# Reading the Interface Between a Minibinder and ApaG

A tryptophan sits on one of the strands of this binding site, in a surface that mixes nonpolar side chains with arginines and glutamates. The target is protein ApaG from Brucella anthropi, and we compare a ranked series of variants of a 65-residue minibinder against it.

Target sequence: MYRAVTRGIEVSVEPFYLEDQSEPEENRYVWGYRITIANNSTETVQLRSRYWQITDANGYVEEVRGPGVVGEQPTLEPGDSFQYSSGCPLTTTSGVMVGRYQMQGNGGSLFEVDIPAFSLDIPEQRRTLN

Starting binder sequence: QNNSPLELEREEYERRAREVAEEELPGARLVAINFRRPQMAKFEDDEGTTLYVFFVKGRPIYFLV

Computed backbone of the complex, before any changes:
């Protein structure tokens, strides 16, 4: 679990390798990630946009920008949280994601909230059946 | 010419990927496509939402980023 806090907005990320969606012989390695955004501040905020920087094991960097997350721009009152999941395909066996959300607070002011950098790794050890 | 089995396979993949995108992210346009290593199609809509599409054992897998 990776976590960052900006102005009382907590962003938590849980990445996980999707073995069934990955095909190493085809240079496809897929991770899911679950994100929780918790408003622990005293003001209402709305998520307006996102930015991602995705770096693979060869140092190639892909940037993604756009409005909302998964087609939504959630409004979070004090104490609210919003959770979503998505995925990231890479052509390498590891990588890193990092980003930020642009939030709109009271009075229409815009500010950025950190998304913690998190590693995309393939689990080294498999579960042993009995 | 255009009857090559490989060319038909690539055309079928693109067609199926566009069908997924129309259903999951209407109005998105195809911005990149690889047929192997990896098989991957990338779509973007006018709002900047990115959709990746590929197939595993014939089933569509897709992600919004």
């Amino acid at each position: 679990m990776y976590r960052a806090v900006t102005r009382g907005i907590e962003v938590s990320v849980e990445p996980f390798y999707l073995e069934d969606q990955s095909e190493p012989e085809e240079n496809r390695y897929v991770w899911g990630y679950r994100i929780t955004i918790a408003n622990n501040s005293t003001e209402t905020v709305q998520l307006r946009s996102r930015y991602w920087q995705i770096t693979d094991a060869n140092g190639y960097v892909e940037e993604v920008r756009g409005p909302g997350v998964v087609g939504e721009q959630p409004t979070l009152e004090p104490g609210d949280s919003f959770q979503y999941s998505s995925g990231c395909p890479l052509t390498t066996t590891s990588g890193v994601m990092v980003g930020r959300y642009q939030m709109q607070g009271n009075g229409g002011s815009l500010f950025e909230v950190d998304i913690p950098a998190f590693s995309l790794d393939i689990p080294e050890q498999r579960r042993t059946l009995n | 010419q255009n009857n090559s089995p490989l060319e038909l396979e690539r055309e079928e993949y693109e067609r199926r990927a566009r069908e997924v995108a129309e259903e999951e992210l209407p109005g998105a346009r195809l911005v990149a496509i690889n047929f192997r290593r990896p098989q991957m199609a990338k779509f973007e809509d006018d709002e900047g939402t990115t959709l990746y599409v590929f197939f595993v054992k014939g089933r569509p897998i897709y992600f919004l980023v």

All structures and changes in binding here are computed predictions, not measurements. Each round makes one edit to the current lead, the best binder design so far.

## Round 1: T to V at position 49

Q: The variant with T to V at position 49 and the current lead are predicted to bind about equally. True or false?

A: True, so threonine stays. On the binder's third strand, it only grazes target R50. Valine also brushes target R65, G66 and P67, but none of these contacts is substantial.

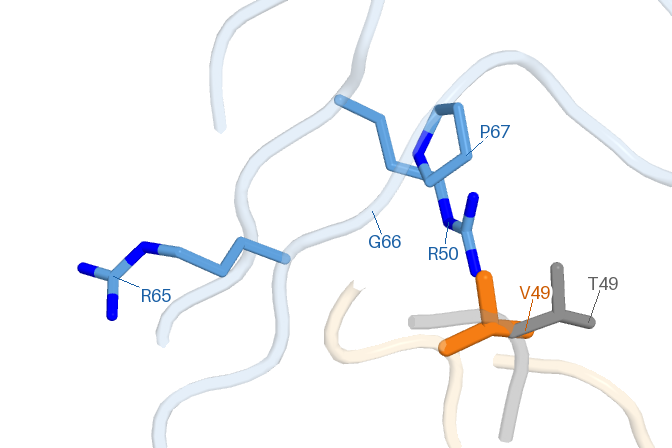
T to V at position 49, with the old side chain gray, the new one orange, and target R50, R65, G66 and P67 blue. Each close-up shows one of several predicted models, with close polar atoms joined by dashes; the description keeps to bonds found in a majority of the models.

## Round 2: R to K at position 37

Q: Does R to K at position 37 affect predicted binding?

A: It doesn't appear to, and arginine stays. In this loop, both residues rest against target E26 and hydrogen-bond to it through their backbone. Lysine lacks arginine's bond to the backbone of target E25, which suggests that bond adds little.

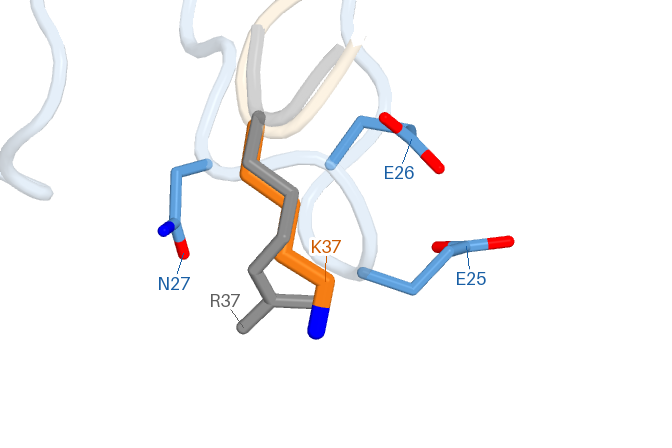
R to K at position 37, beside target E25, E26 and N27.

## Round 3: T to E at position 49

Q: May I ask whether T to E at position 49 loosens the binder's hold?

A: No, the predicted hold becomes firmer, and this variant becomes the current lead. Where threonine hardly reaches target R50, glutamate forms a salt bridge with it, probably helped by its length and negative charge. It also makes a backbone-to-backbone hydrogen bond with target R65 and lies against target G66 and P67. Elsewhere, binder V65 gains backbone hydrogen bonds to target Y33 and W52.

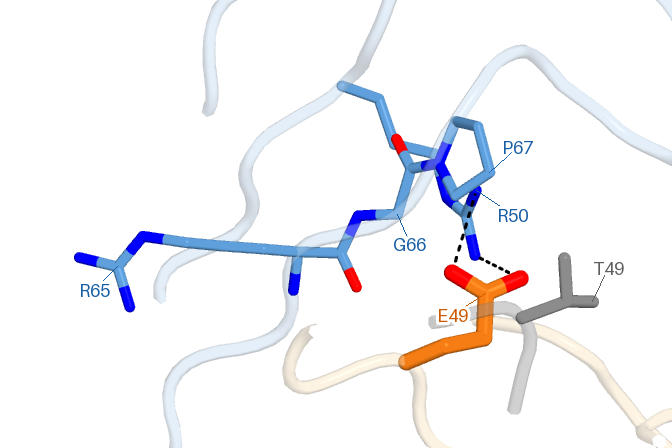
T to E at position 49, beside target R50, R65, G66 and P67.

## Round 4: M to R at position 40

Q: With M to R at position 40, predicted binding stays about the same. True or false?

A: False; it is worse. Methionine, on the binder's second strand, nestles against target R28 and P89. The arginine variant cannot be placed reliably, perhaps because it brings a positive charge up to target R28.

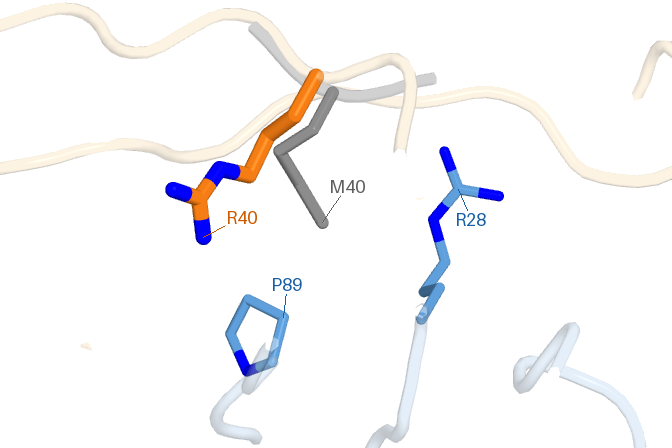
M to R at position 40, beside target R28 and P89.

## Round 5: F to M at position 54

Q: Tell me, does F to M at position 54 affect binding?

A: It seems to: predicted binding weakens. Phenylalanine on the third strand leans on target R28 and V30, while methionine leaves the binder's placement uncertain. A flexible chain may fill this space less well than a flat ring.

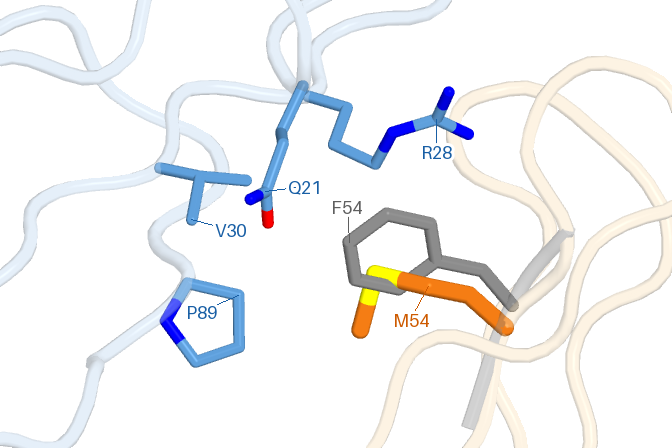
F to M at position 54, with target Q21, R28, V30 and P89.

## Round 6: P to G at position 38

Q: Does P to G at position 38 reduce the binder's hold?

A: Yes, the modelled hold is reduced. This loop proline touches target N27, R28 and T91, and the glycine variant has no dependable fit. Glycine removes the ring and probably makes the loop too mobile.

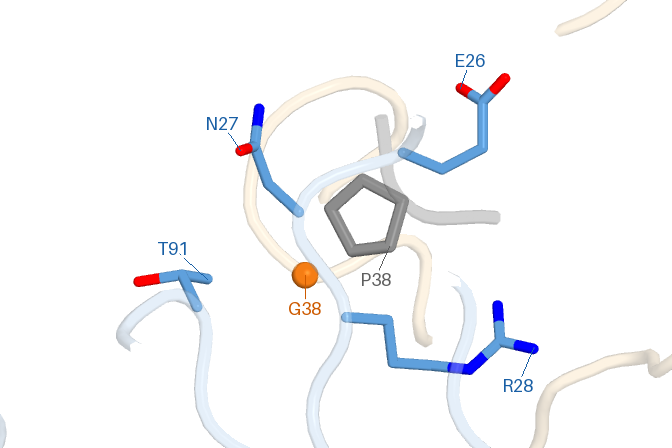
P to G at position 38, with target E26, N27, R28 and T91.

## Round 7: Y to V at position 52

Q: The variant with Y to V at position 52 binds about as well as the current lead. True or false?

A: False; it is predicted to bind worse. The third-strand tyrosine hydrogen-bonds to target E62 and rests on target P89. Valine gives no trustworthy arrangement; it has no hydroxyl and presumably too little reach.

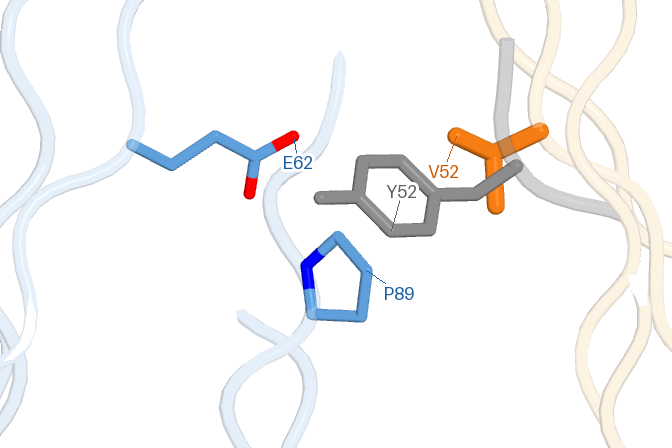
Y to V at position 52, beside target E62 and P89.

## Round 8: E to Q at position 47

Q: Does E to Q at position 47 make a difference to predicted binding?

A: Apparently not, so glutamate stays. From its loop, it skims target R65 and P67. Glutamine settles more closely against target P67, with no evident benefit.

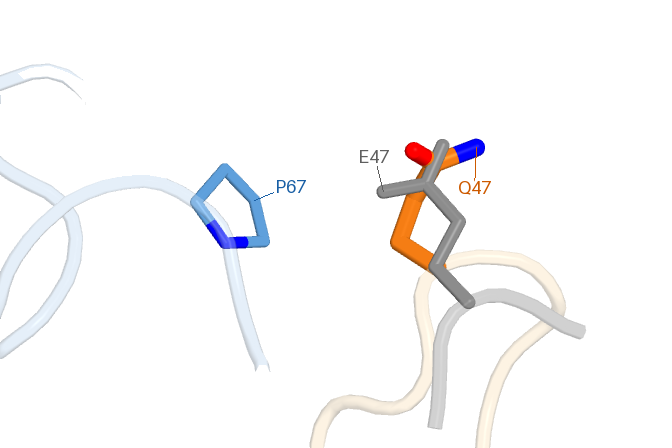
E to Q at position 47, beside target P67.

## Round 9: V to I at position 56

Q: If I may ask, does V to I at position 56 weaken the hold?

A: No, the predicted hold is about the same, and valine stays. It sits on the third strand, at the fringe of target D20, Q21 and R28. The larger isoleucine makes fuller contact with target Q21, seemingly too little to matter.

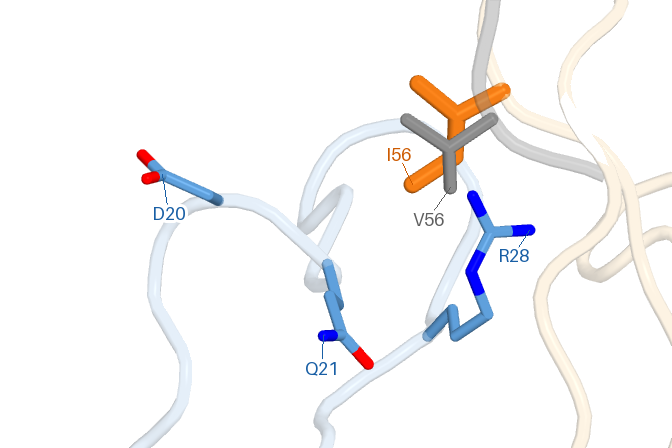
V to I at position 56, with target D20, Q21 and R28.

## Round 10: Y to A at position 52

Q: Y to A at position 52 leaves binding roughly unchanged. True or false?

A: False; predicted binding is far worse, and no reliable complex emerges. Alanine has neither the hydroxyl that meets target E62 nor the ring that meets target P89. Its larger loss compared with valine suggests that bulk counts here.

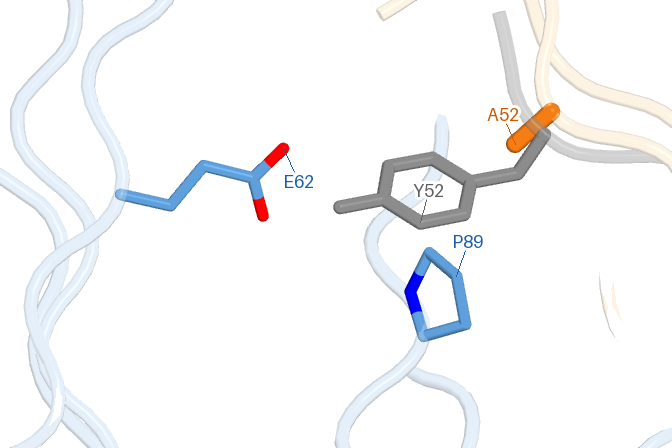
Y to A at position 52, beside target E62 and P89.

## Round 11: V to P at position 65

Q: Can you tell me whether V to P at position 65 affects binding?

A: It seems to: predicted binding improves, and the edit joins the current lead. At the binder's C-terminus, valine touches target V64 and makes backbone hydrogen bonds to target Y33 and W52. Proline trades these for a backbone bond to target R50 and packing against target I54, its ring perhaps steadying the chain end. The gain comes even though binder E44 now lies near the like charge of target E62.

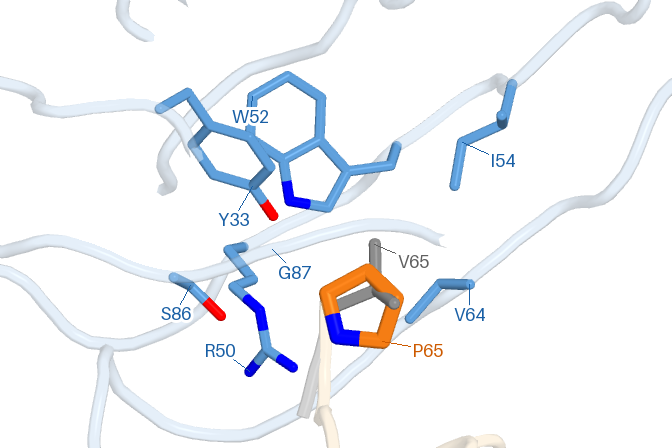
V to P at position 65, with target residues including Y33, R50, W52, I54 and V64.

## Round 12: K to N at position 42

Q: Does K to N at position 42 lessen the binder's grip?

A: Yes, the predicted grip is far weaker. Lysine on the second strand forms a salt bridge with target E62, whereas the shorter, neutral asparagine finds no lasting partner. Binder V56 gains contact with target Q21, and binder E44 no longer sits close to target E62, but these shifts evidently do not compensate.

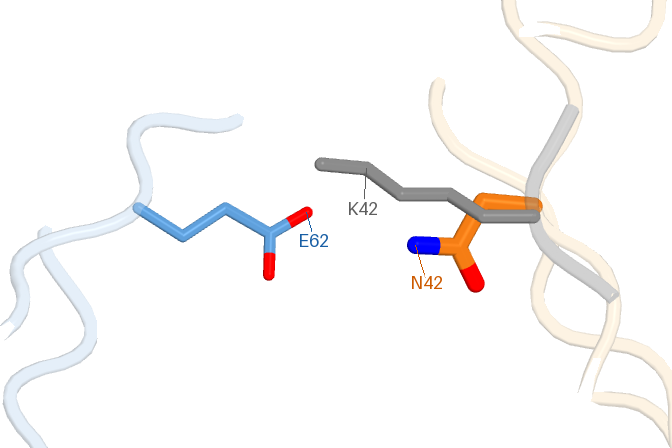
K to N at position 42, beside target E62.

## Round 13: L to A at position 64

Q: The variant with L to A at position 64 roughly matches the current lead. True or false?

A: False; it is predicted to bind worse. In the terminal loop, both residues make the same backbone hydrogen bond to target S86, so the contacts do not explain the loss.

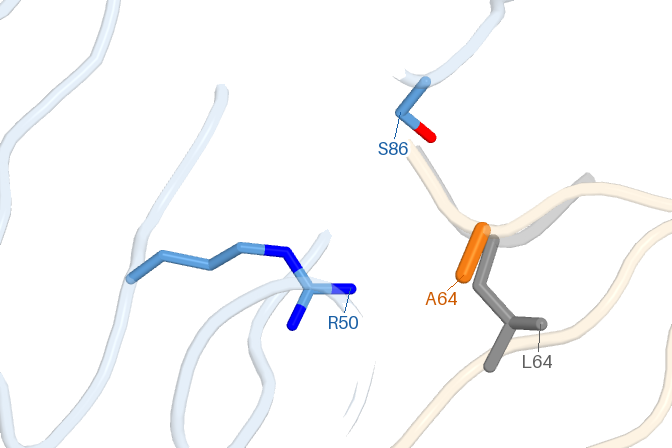
L to A at position 64, beside target R50 and S86.

## Round 14: L to W at position 64

Q: Tell me, does L to W at position 64 alter binding?

A: It seems to: computed binding weakens greatly. Leucine's backbone bonds to target S86, but with tryptophan the binder has no settled position. The large ring may crowd the chain end.

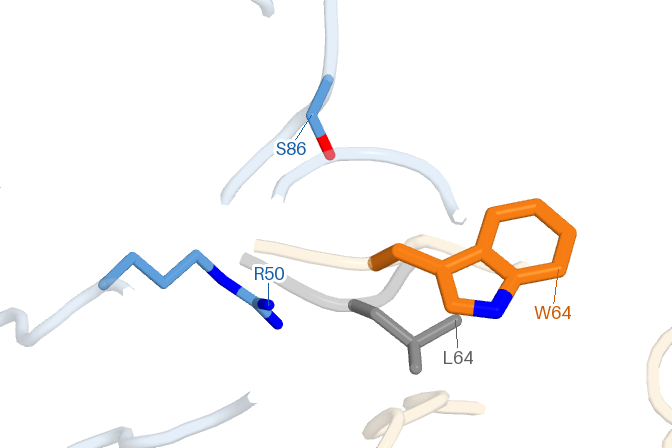
L to W at position 64, beside target R50 and S86.

## Round 15: K to I at position 42

Q: May I ask whether K to I at position 42 reduces the hold?

A: Yes, the predicted hold falls sharply, and the docking becomes uncertain. Isoleucine cannot replace lysine's salt bridge to target E62. With polar and nonpolar substitutes both faring so poorly, the positive charge is probably what matters.

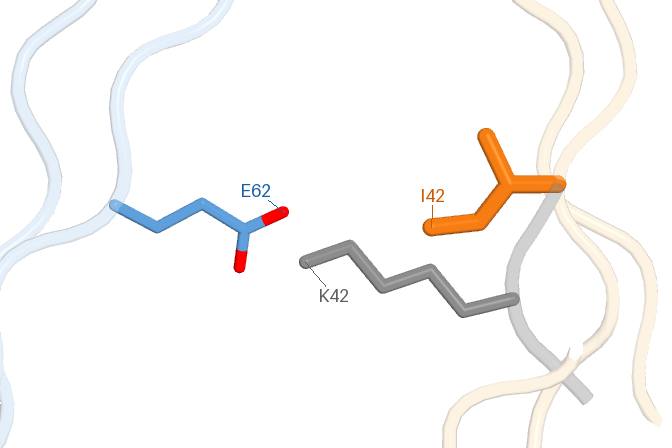
K to I at position 42, beside target E62.

## Round 16: P to E at position 65

Q: With P to E at position 65, binding stays about level. True or false?

A: False; predicted binding is far worse, with no convincing placement. Proline lies against target I54 and bonds through its backbone to target R50. A flexible, charged glutamate likely suits that nonpolar isoleucine poorly.

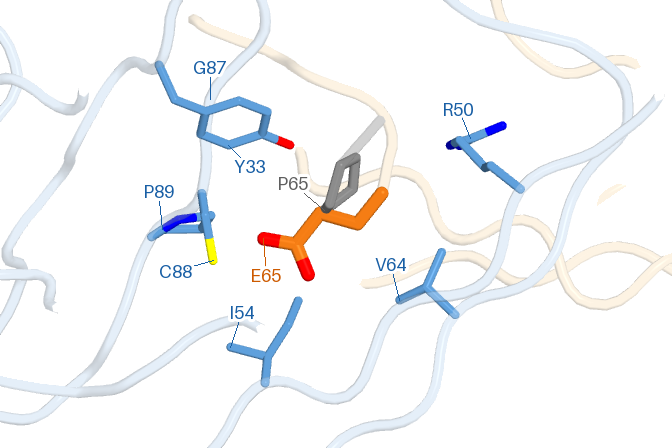
P to E at position 65, laid onto the earlier design's pose, with target residues including Y33, R50, I54 and V64.

## Round 17: P to S at position 65

Q: Does P to S at position 65 have any effect on binding?

A: It seems to: modelled binding is far weaker. The serine variant cannot be positioned well enough to tell whether the contacts with target R50 and I54 survive. Serine is small and neutral yet suffers as glutamate does, pointing to the missing ring as the likely shared cause.

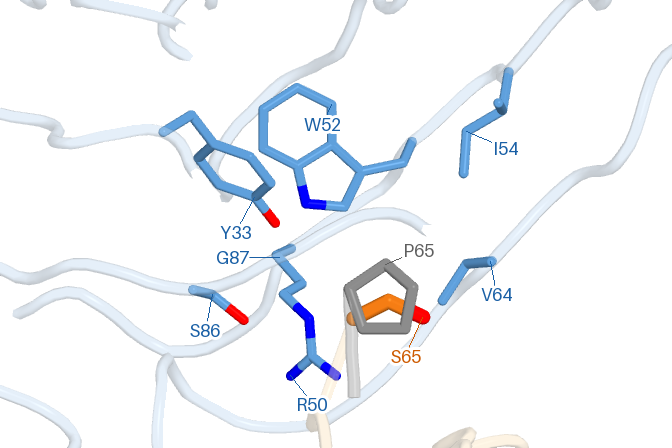
P to S at position 65, with target residues including Y33, R50, W52 and I54.

## Round 18: T to V at position 50

Q: Does T to V at position 50 loosen the binder's hold?

A: No, the predicted hold becomes firmer, and the edit is kept. Both residues press on target V64 from the third strand. Valine swaps a hydroxyl for a methyl group, plausibly a better match for that nonpolar neighbour. Binder F63 also gains contact with target P89.

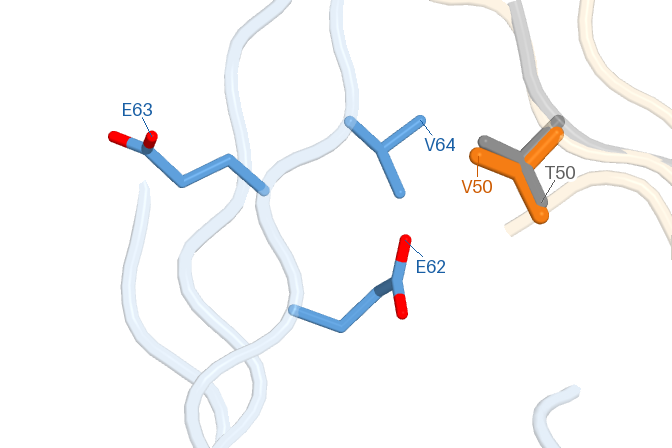
T to V at position 50, with target E62, E63 and V64.

## What this target wants from a binder

The best design overall carries T to E at position 49, T to V at position 50 and V to P at position 65. It is predicted to bind far better than the start, with a confidently modelled interface.

Final sequence: QNNSPLELEREEYERRAREVAEEELPGARLVAINFRRPQMAKFEDDEGEVLYVFFVKGRPIYFLP

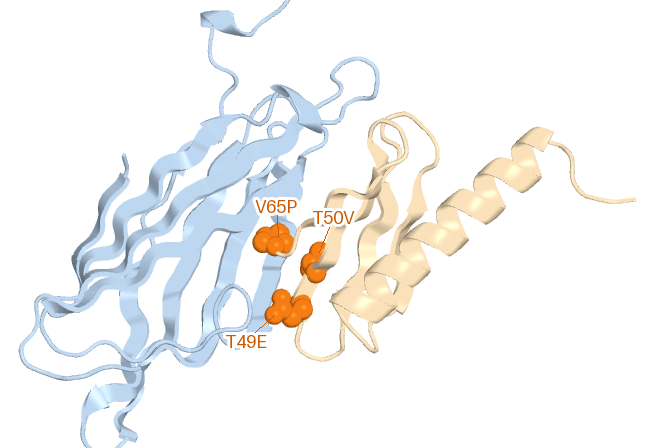
The whole final complex, with the target pale blue, the binder pale orange, and side chains that differ from the start as orange spheres.

The predictions favor matched charges on the binder's strands: K42 facing target E62, and E49 facing target R50. Binder G48 and E49 also pair through their backbones with that of target R65.

They favor nonpolar packing alongside, with binder V50 on target V64, and binder M40, Y52 and F54 across the patch formed by target R28, V30 and P89. Binder F63 lies against target L18, V30, G87 and P89, though no edit tests it. In the binder's loops, they prefer proline at positions 38 and 65 and leucine at 64, while conservative edits at positions 37, 47 and 56 make little difference.

The predictions argue against arginine at binder position 40, glycine at 38, alanine at 64, and giving up the aromatic ring at 52 or 54. They weigh most heavily against removing the charge at 42, shrinking 52 to alanine, placing tryptophan at 64, or trading the terminal proline for glutamate or serine.